# Fitting a minibinder to a putative Agrobacterium acetyltransferase

The site on this putative acetyltransferase from Agrobacterium mixes two kinds of chemistry. Its helices carry nonpolar leucine, isoleucine and methionine side chains, while the neighboring loops are rich in serine, alanine and glycine. A binder faces the problem of covering the nonpolar surface without cutting hydroxyls and backbone groups off from hydrogen-bond partners. All structures here were computed, as was every verdict on whether a mutation helped, hurt or made no difference.

Target sequence, possibly a single domain of the protein: MIRSQVHVNIADDADIDFIARGFSTIKPLASSAEGASALSPELLYSIIKSQSNPIYQLWQFAVATIDFRRVGFIQTMDFELIRQPLMYQASLGFYSLAPGLPRFSGHLRLINAIYVDQSQRNNGVGKALVQSQQARFRETMGLLYSEYNNDYIGFYRSLGFVEEVPGLSNTLQEKDVYLLVKKFQA

Starting design, a 67-residue minibinder: MSAETRFKLLQEVTLLVYKWADKNGLKVPQLTEETIREILDKFADENGVDDEDKKGFFKFLVGFFQQ

In silico complex, binder last:
Amino acid sequence: MIRSQVHVNIADDADIDFIARGFSTIKPLASSAEGASALSPELLYSIIKSQSNPIYQLWQFAVATIDFRRVGFIQTMDFELIRQPLMYQASLGFYSLAPGLPRFSGHLRLINAIYVDQSQRNNGVGKALVQSQQARFRETMGLLYSEYNNDYIGFYRSLGFVEEVPGLSNTLQEKDVYLLVKKFQA
Amino acid sequence: MSAETRFKLLQEVTLLVYKWADKNGLKVPQLTEETIREILDKFADENGVDDEDKKGFFKFLVGFFQQ
Repeated sequence: MIRSQVHVNIADDADIDFIARGFSTIKPLASSAEGASALSPELLYSIIKSQSNPIYQLWQFAVATIDFRRVGFIQTMDFELIRQPLMYQASLGFYSLAPGLPRFSGHLRLINAIYVDQSQRNNGVGKALVQSQQARFRETMGLLYSEYNNDYIGFYRSLGFVEEVPGLSNTLQEKDVYLLVKKFQA
Repeated sequence: MSAETRFKLLQEVTLLVYKWADKNGLKVPQLTEETIREILDKFADENGVDDEDKKGFFKFLVGFFQQ
């Protein structure tokens, strides 16, 4: 059986609709039972297309394809960007957990979003997306998780990400946000 | 109002500003505070947003679009 190869490229204008639609399926970090709203596909499309929002820039996204079909994407950004006071407005509440945002000493490349088409789960797409960003930025990488949004921790652990504070996942506090990190090794 | 309702309404009115700009052939930098206020006033009337919350929405929208 010939195995389809995953290709990852920095997004361009033609990818915006795919990104916006896939992003609408991503659970917001602040999603409790009383629920922050997800970003709508139409709104995110408009934000990215305008090229005016500092935390939703097209160059932050990379798109995975198999046989020229879009099958996933990943978004990364400098972690300090989301800690700036004005970024709460720019995120339209995606970071409504601001009091609980962790600090990190040094540079951190934040994986803000990852989407893999359901039909391609367990086909190496997520790994390819993460590894492409590790190769591109060559920085310590991290991601946020919470009591309400942590189903993906096992996947990242399989890629070598570790809790910043060992054992913290056993003591998660409501509305607190934590880091899973992987240090860059030359 | 609740924080969840506030964020939902903010997303809705923000999208309305983008739709208005697109309908009128305008880019984001061409949006004026006057236009944002007109859109917000109509939105607030239609959604029962009181004057206090409307002031907060206006400040947010101006900061969001005119950075």

The binder met the target through its first and third helices. Each trial was built on the working design, the best found up to that point, and compared with it.

## Trial 1: Gln11 to Asn

Binder Gln11, in the first helix, lay against target Leu39 and Leu43. With Asn there, the modelled interface deteriorated sharply, and no reliable complex was predicted. Asn keeps the amide but is one methylene shorter, so reach probably mattered.

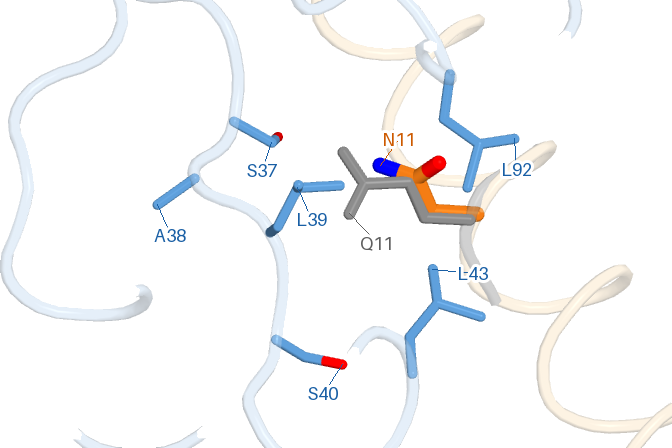
Gln11 to Asn, overlaid on the earlier pose near target Leu39 and Leu43, with the old side chain gray, the new one orange and target residues blue. Here and below, any dashes link polar atoms that lie close in one sampled model; the text goes by what most predictions agree on, which may be fewer bonds.

## Trial 2: Phe60 to Pro

In the binder's third helix, Phe60 rested on target Gln89 and Leu92. The Pro variant ranked far lower and could not be placed with confidence. Proline removes both the aromatic ring and a backbone NH that helices use for hydrogen bonding, and either loss could have been responsible.

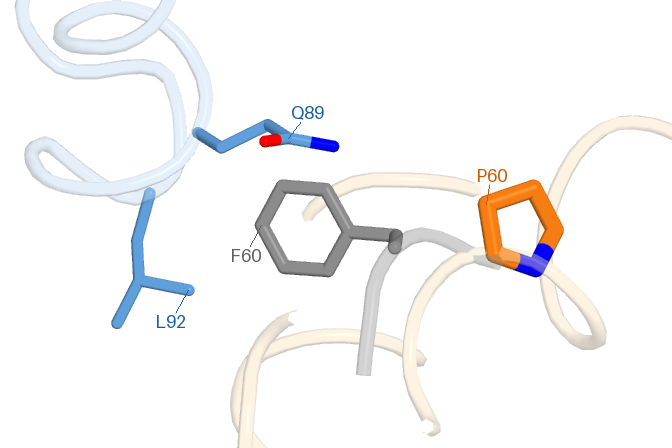
Phe60 to Pro, overlaid on the earlier pose beside target Gln89 and Leu92.

## Trial 3: Tyr18 to Arg

Tyr18, in the binder's first helix, covered Leu43, Ser46 and Ile47 on a target helix. Arg made the modelled interface much worse, leaving the binder's position uncertain. A flexible, charged side chain was probably a poor substitute for a flat ring on this largely nonpolar patch.

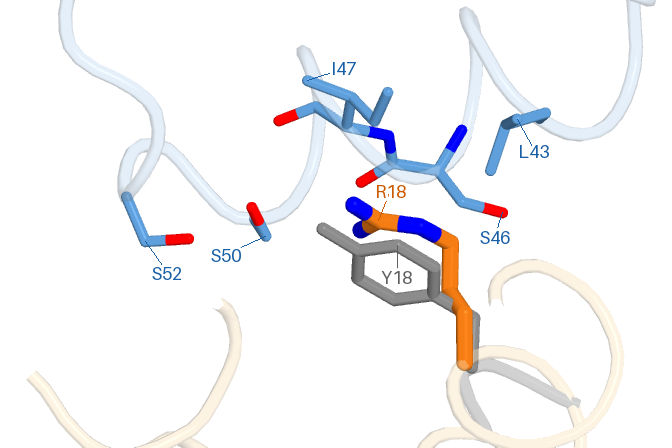
Tyr18 to Arg, overlaid on the earlier pose near target Leu43, Ser46 and Ile47.

## Trial 4: Lys19 to Pro

Binder Lys19 only grazed target Glu42. The mutation sent the design far down the ranking, with no dependable pose. So light a contact hardly explains this; more likely, proline distorted the first helix right beside Tyr18.

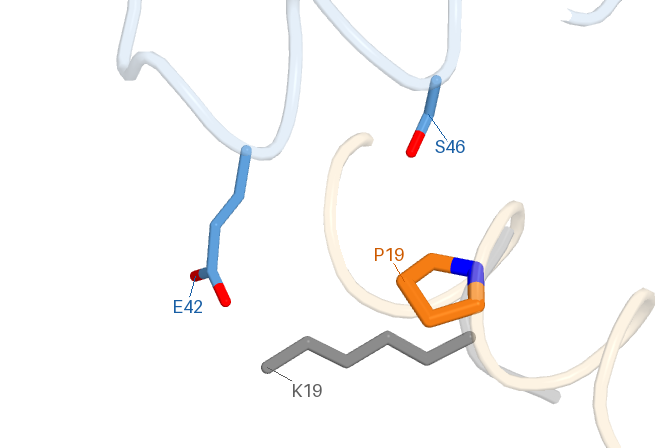
Lys19 to Pro, overlaid on the earlier pose near target Glu42 and Ser46.

## Trial 5: Gln11 to Glu, Val28 to Pro, Phe60 to Asn

Binder Gln11 contacted target Leu39 and Leu43, the binder's loop residue Val28 brushed Ser50 and Ser52, and Phe60 met Gln89 and Leu92. Together the mutations ranked much lower and gave no trustworthy complex. Adding a charge beside leucines, constraining the loop and removing a ring were all plausible causes, and the trial could not separate them.

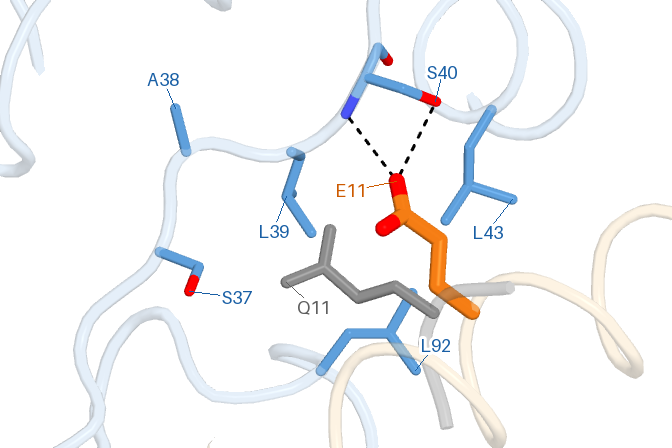
Gln11 to Glu, with target residues Ser37 through Ser40, Leu43 and Leu92.

## Trial 6: Phe64 to Ile

Phe64, near the end of the binder's third helix, sat against target Ile47, Ala90 and Leu92. The modelled interface deteriorated with Ile, which lost those contacts and only skimmed target Ser52. Being nonpolar was apparently not enough, and the ring's length and breadth probably let it bridge separate stretches of the target.

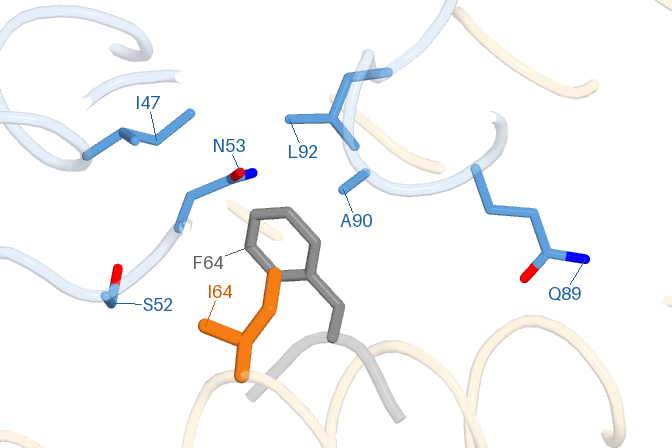
Phe64 to Ile, shown with target Ile47, Ser52, Ala90 and Leu92.

## Trial 7: Lys8 to Arg, Leu15 to Ile, Val28 to Thr

In the binder's first helix, Lys8 lightly touched target Ser37 and Leu15 leaned on Glu42 and Leu43, while the loop's Val28 grazed Ser50 and Ser52. This combination ranked lower.

Arg8 made no lasting contact, Ile15 kept the same partners, and Thr28 formed a hydrogen bond to target Ser52. Binder Tyr18 gained contact with Ser50, while Phe7 lost Gly93. These mixed shifts did not single out a cause, but a new hydrogen bond evidently did not guarantee a better design.

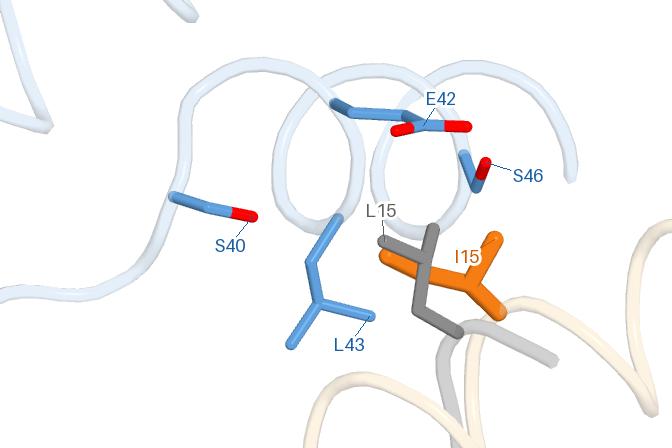
Leu15 to Ile, beside target Ser40, Glu42, Leu43 and Ser46.

## Trial 8: Phe60 to Tyr

This mutation added a hydroxyl to the binder ring that lay on target Gln89 and Leu92. The modelled interface got worse. Tyr60 kept both partners and binder Phe64 picked up target Asn53, so the contacts offered no clear explanation. The hydroxyl may have been crowded, or shielded from water without a partner.

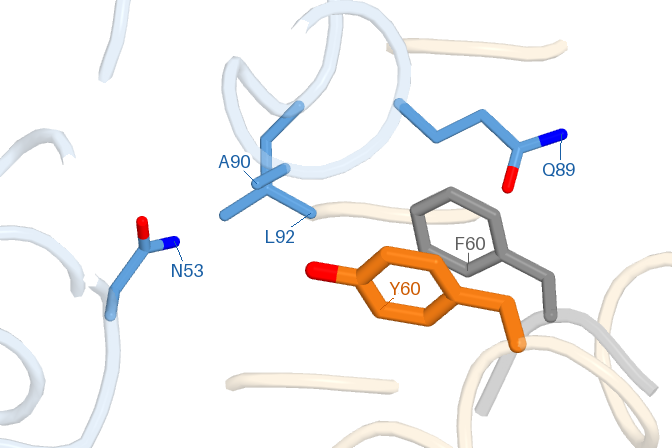
Phe60 to Tyr, among target Asn53, Gln89, Ala90 and Leu92.

## Trial 9: Glu4 to Ala, Phe64 to Ile, Gln67 to Ala

Binder Glu4 skirted the target loop from Glu34 to Ser37, Phe64 contacted Ile47, Ala90 and Leu92, and the terminal Gln67 had no consistent partner. The variant fell well below the working design, and its placement was unreliable. Ile64 alone had done less damage, which suggested that one or both alanines added to the loss.

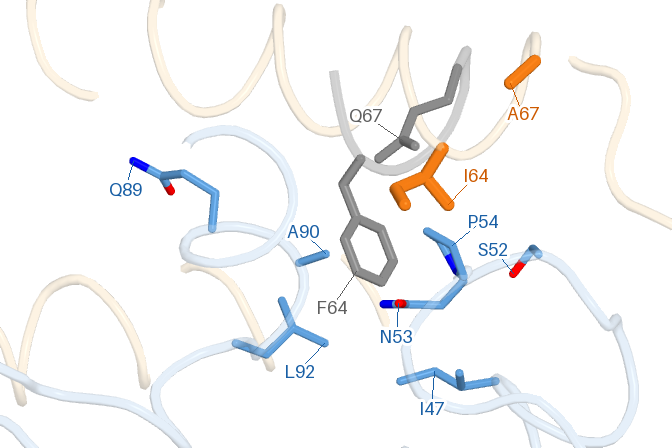
Phe64 to Ile and Gln67 to Ala, with target residues including Ile47, Pro54, Ala90 and Leu92.

## Trial 10: Gln11 to Asn, Lys19 to Tyr, Phe60 to Ser

Binder Gln11 adjoined target Leu39 and Leu43, Lys19 just reached Glu42, and Phe60 rested on Gln89 and Leu92. The modelled interface deteriorated severely, and no convincing pose emerged. Asn11 had caused a large loss by itself, so little could be learned about Tyr19 or Ser60.

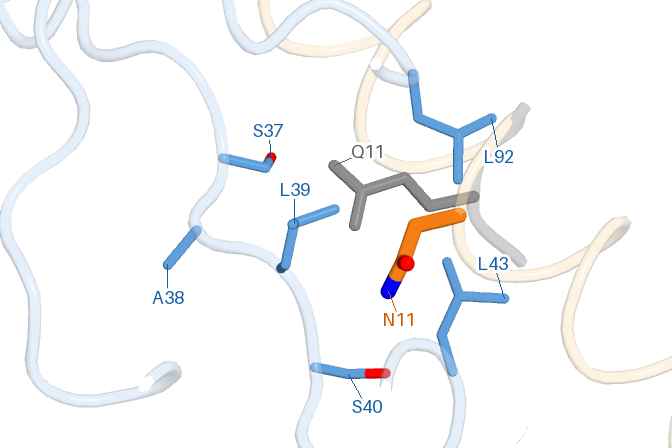
Gln11 to Asn, overlaid on the earlier pose with target Ser37 through Ser40 and Leu43.

## Trial 11: Leu15 to Ile

Binder Leu15, which lay against target Glu42 and Leu43, was now mutated alone. The design ranked far lower and lacked a credible pose. Ile branches closer to the backbone and is less favorable in helices, which may have spoiled the fit. It had held its contacts with a smaller loss alongside Arg8 and Thr28, however, so its cost seemed to depend on context.

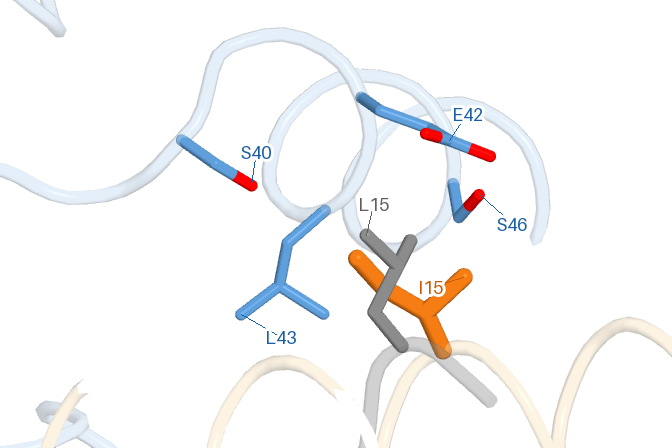
Leu15 to Ile, facing target Glu42 and Leu43.

## Trial 12: Tyr18 to Gln

The ring of binder Tyr18 spanned target Leu43, Ser46 and Ile47. With Gln, the modelled interface deteriorated greatly, and the complex could not be confidently predicted. Since neutral Gln fared as poorly as charged Arg, the missing ring was a likelier explanation than charge.

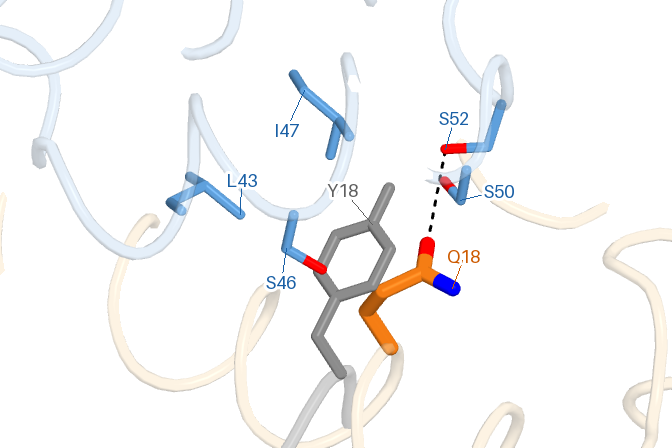
Tyr18 to Gln, near target Leu43, Ser46, Ile47 and Ser50.

## Trial 13: Phe7 to Ala

Phe7, early in the binder's first helix, lay against target Gly93 and Ser96. The modelled interface improved, and the Ala variant became the working design.

Ala7 made only light contact, with target Gly35 and Ser37, and binder Phe64 lost its contact with Leu92. Contacts alone therefore did not account for the gain. The ring had little nonpolar side-chain surface to cover on glycine and serine, and removing its bulk may have let the helix settle beside the target loop.

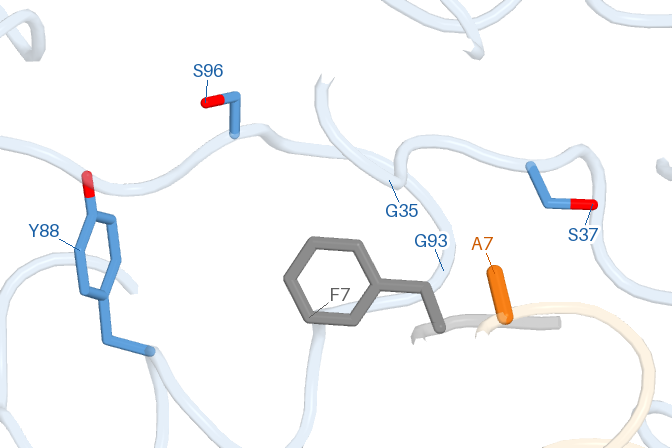
Phe7 to Ala, with target Gly35, Ser37, Tyr88, Gly93 and Ser96.

## Trial 14: Thr5 to Glu, Ala7 to Asn, Ala21 to Leu

All these positions were in the binder's first helix, where Ala7 grazed target Gly35 and Ser37, and neither Thr5 nor Ala21 had a steady target partner. The variant ranked higher, and all three mutations were carried forward.

Asn7 hydrogen-bonded to Ser37 and to the backbone of Gly35, as a compact amide is well suited to do. Binder Tyr18 also gained contact with target Ser50, and Gln67 with Met87. Glu5 and Leu21 still made no steady target contact, but they could have stabilized the binder's helix, so the gain could not be assigned to Asn7 alone.

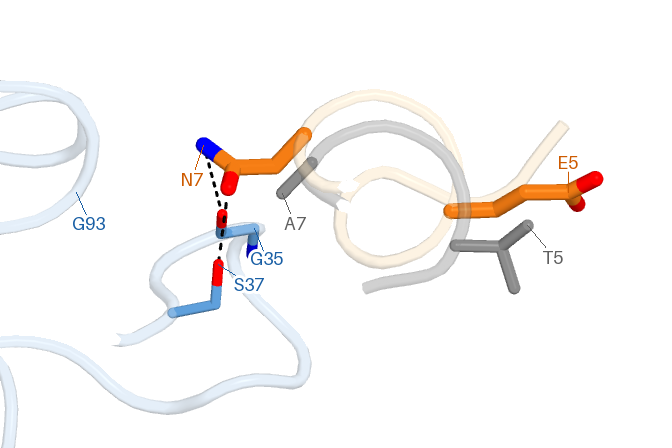
Ala7 to Asn and Thr5 to Glu, with target Gly35, Ser37 and Gly93.

## Trial 15: Tyr18 to His, Val28 to Thr, Phe64 to Leu

In the new working design, Tyr18 covered target Leu43, Ser46, Ile47 and Ser50, Val28 rested on Ser52, and Phe64 met Ile47 and Ala90. The mutations ranked far lower together and left the pose undetermined. Shrinking both aromatic side chains around Ile47 was a plausible cause, in keeping with earlier trials, though no mutation was isolated.

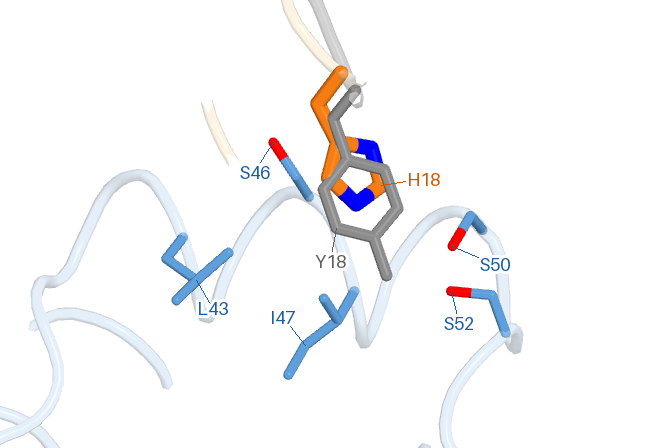
Tyr18 to His, beside target Leu43, Ser46, Ile47 and Ser50.

## Trial 16: Gln11 to Ile, Tyr18 to Leu, Gln67 to Arg

Besides touching target Leu39 and Leu43, Gln11 in the working design hydrogen-bonded to Ser37 and the backbone of Ala38 and Ser40. Binder Tyr18 lay across Leu43, Ser46, Ile47 and Ser50, and Gln67 against Met87. The modelled interface deteriorated steeply, with no reliable arrangement of the chains. Ile's side chain cannot make those hydrogen bonds and Leu offers less surface than Tyr, but these likely costs could not be separated from any effect of Arg67.

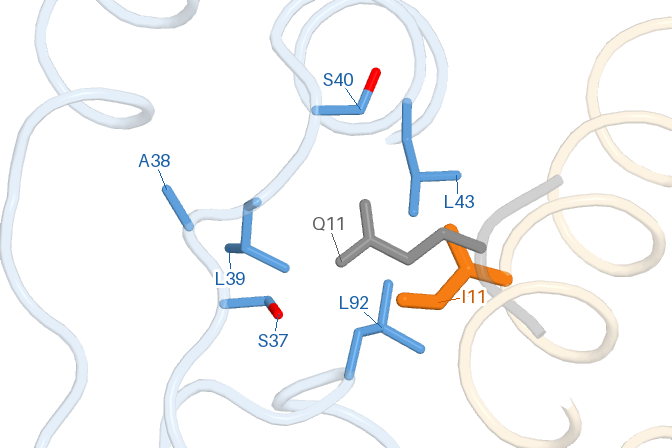
Gln11 to Ile, next to target Ser37 through Ser40 and Leu43.

## The final design

The best design overall came from trial 14: MSAEERNKLLQEVTLLVYKWLDKNGLKVPQLTEETIREILDKFADENGVDDEDKKGFFKFLVGFFQQ

It differed from the start by Thr5 to Glu, Phe7 to Asn and Ala21 to Leu. It ranked far higher than the starting design, and its interface was predicted with confidence.

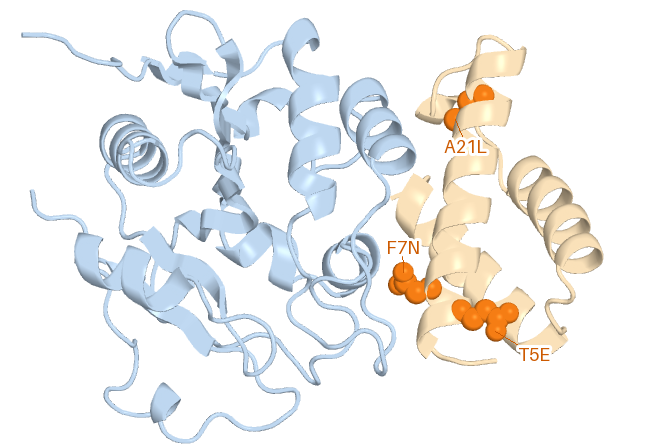
The whole final complex, with the target pale blue, the binder pale orange and the side chains that differ from the start as orange spheres.

## What this target wants from a binder

Along the target loop from Gly35 to Ser40, the predictions favored neutral amides of suitable length: Asn at binder position 7 and Gln at 11, both hydrogen-bonding to Ser37 and the loop backbone. Even Ala outranked Phe at position 7, whereas shortening Gln11 was very costly.

On the target helix from Glu42 to Ser50, they favored Leu15 and the broad ring of Tyr18, with binder Thr14 also against Leu43, although that position went untested. In the binder's third helix they favored Phe60 against Gln89 and Phe64 against Ile47 and Ala90. Binder Glu4, Val28 and Gln67 lined the rim, at Ser32, Ser52 and Met87 respectively, but were never varied alone.

The predictions argued against proline in the contacting helices, Ile at 15 or 64, an added hydroxyl at 60, and giving up the tyrosine at 18. Overall, they favored rings over the target's nonpolar side chains and hydrogen-bonding amides along its serine-rich loop.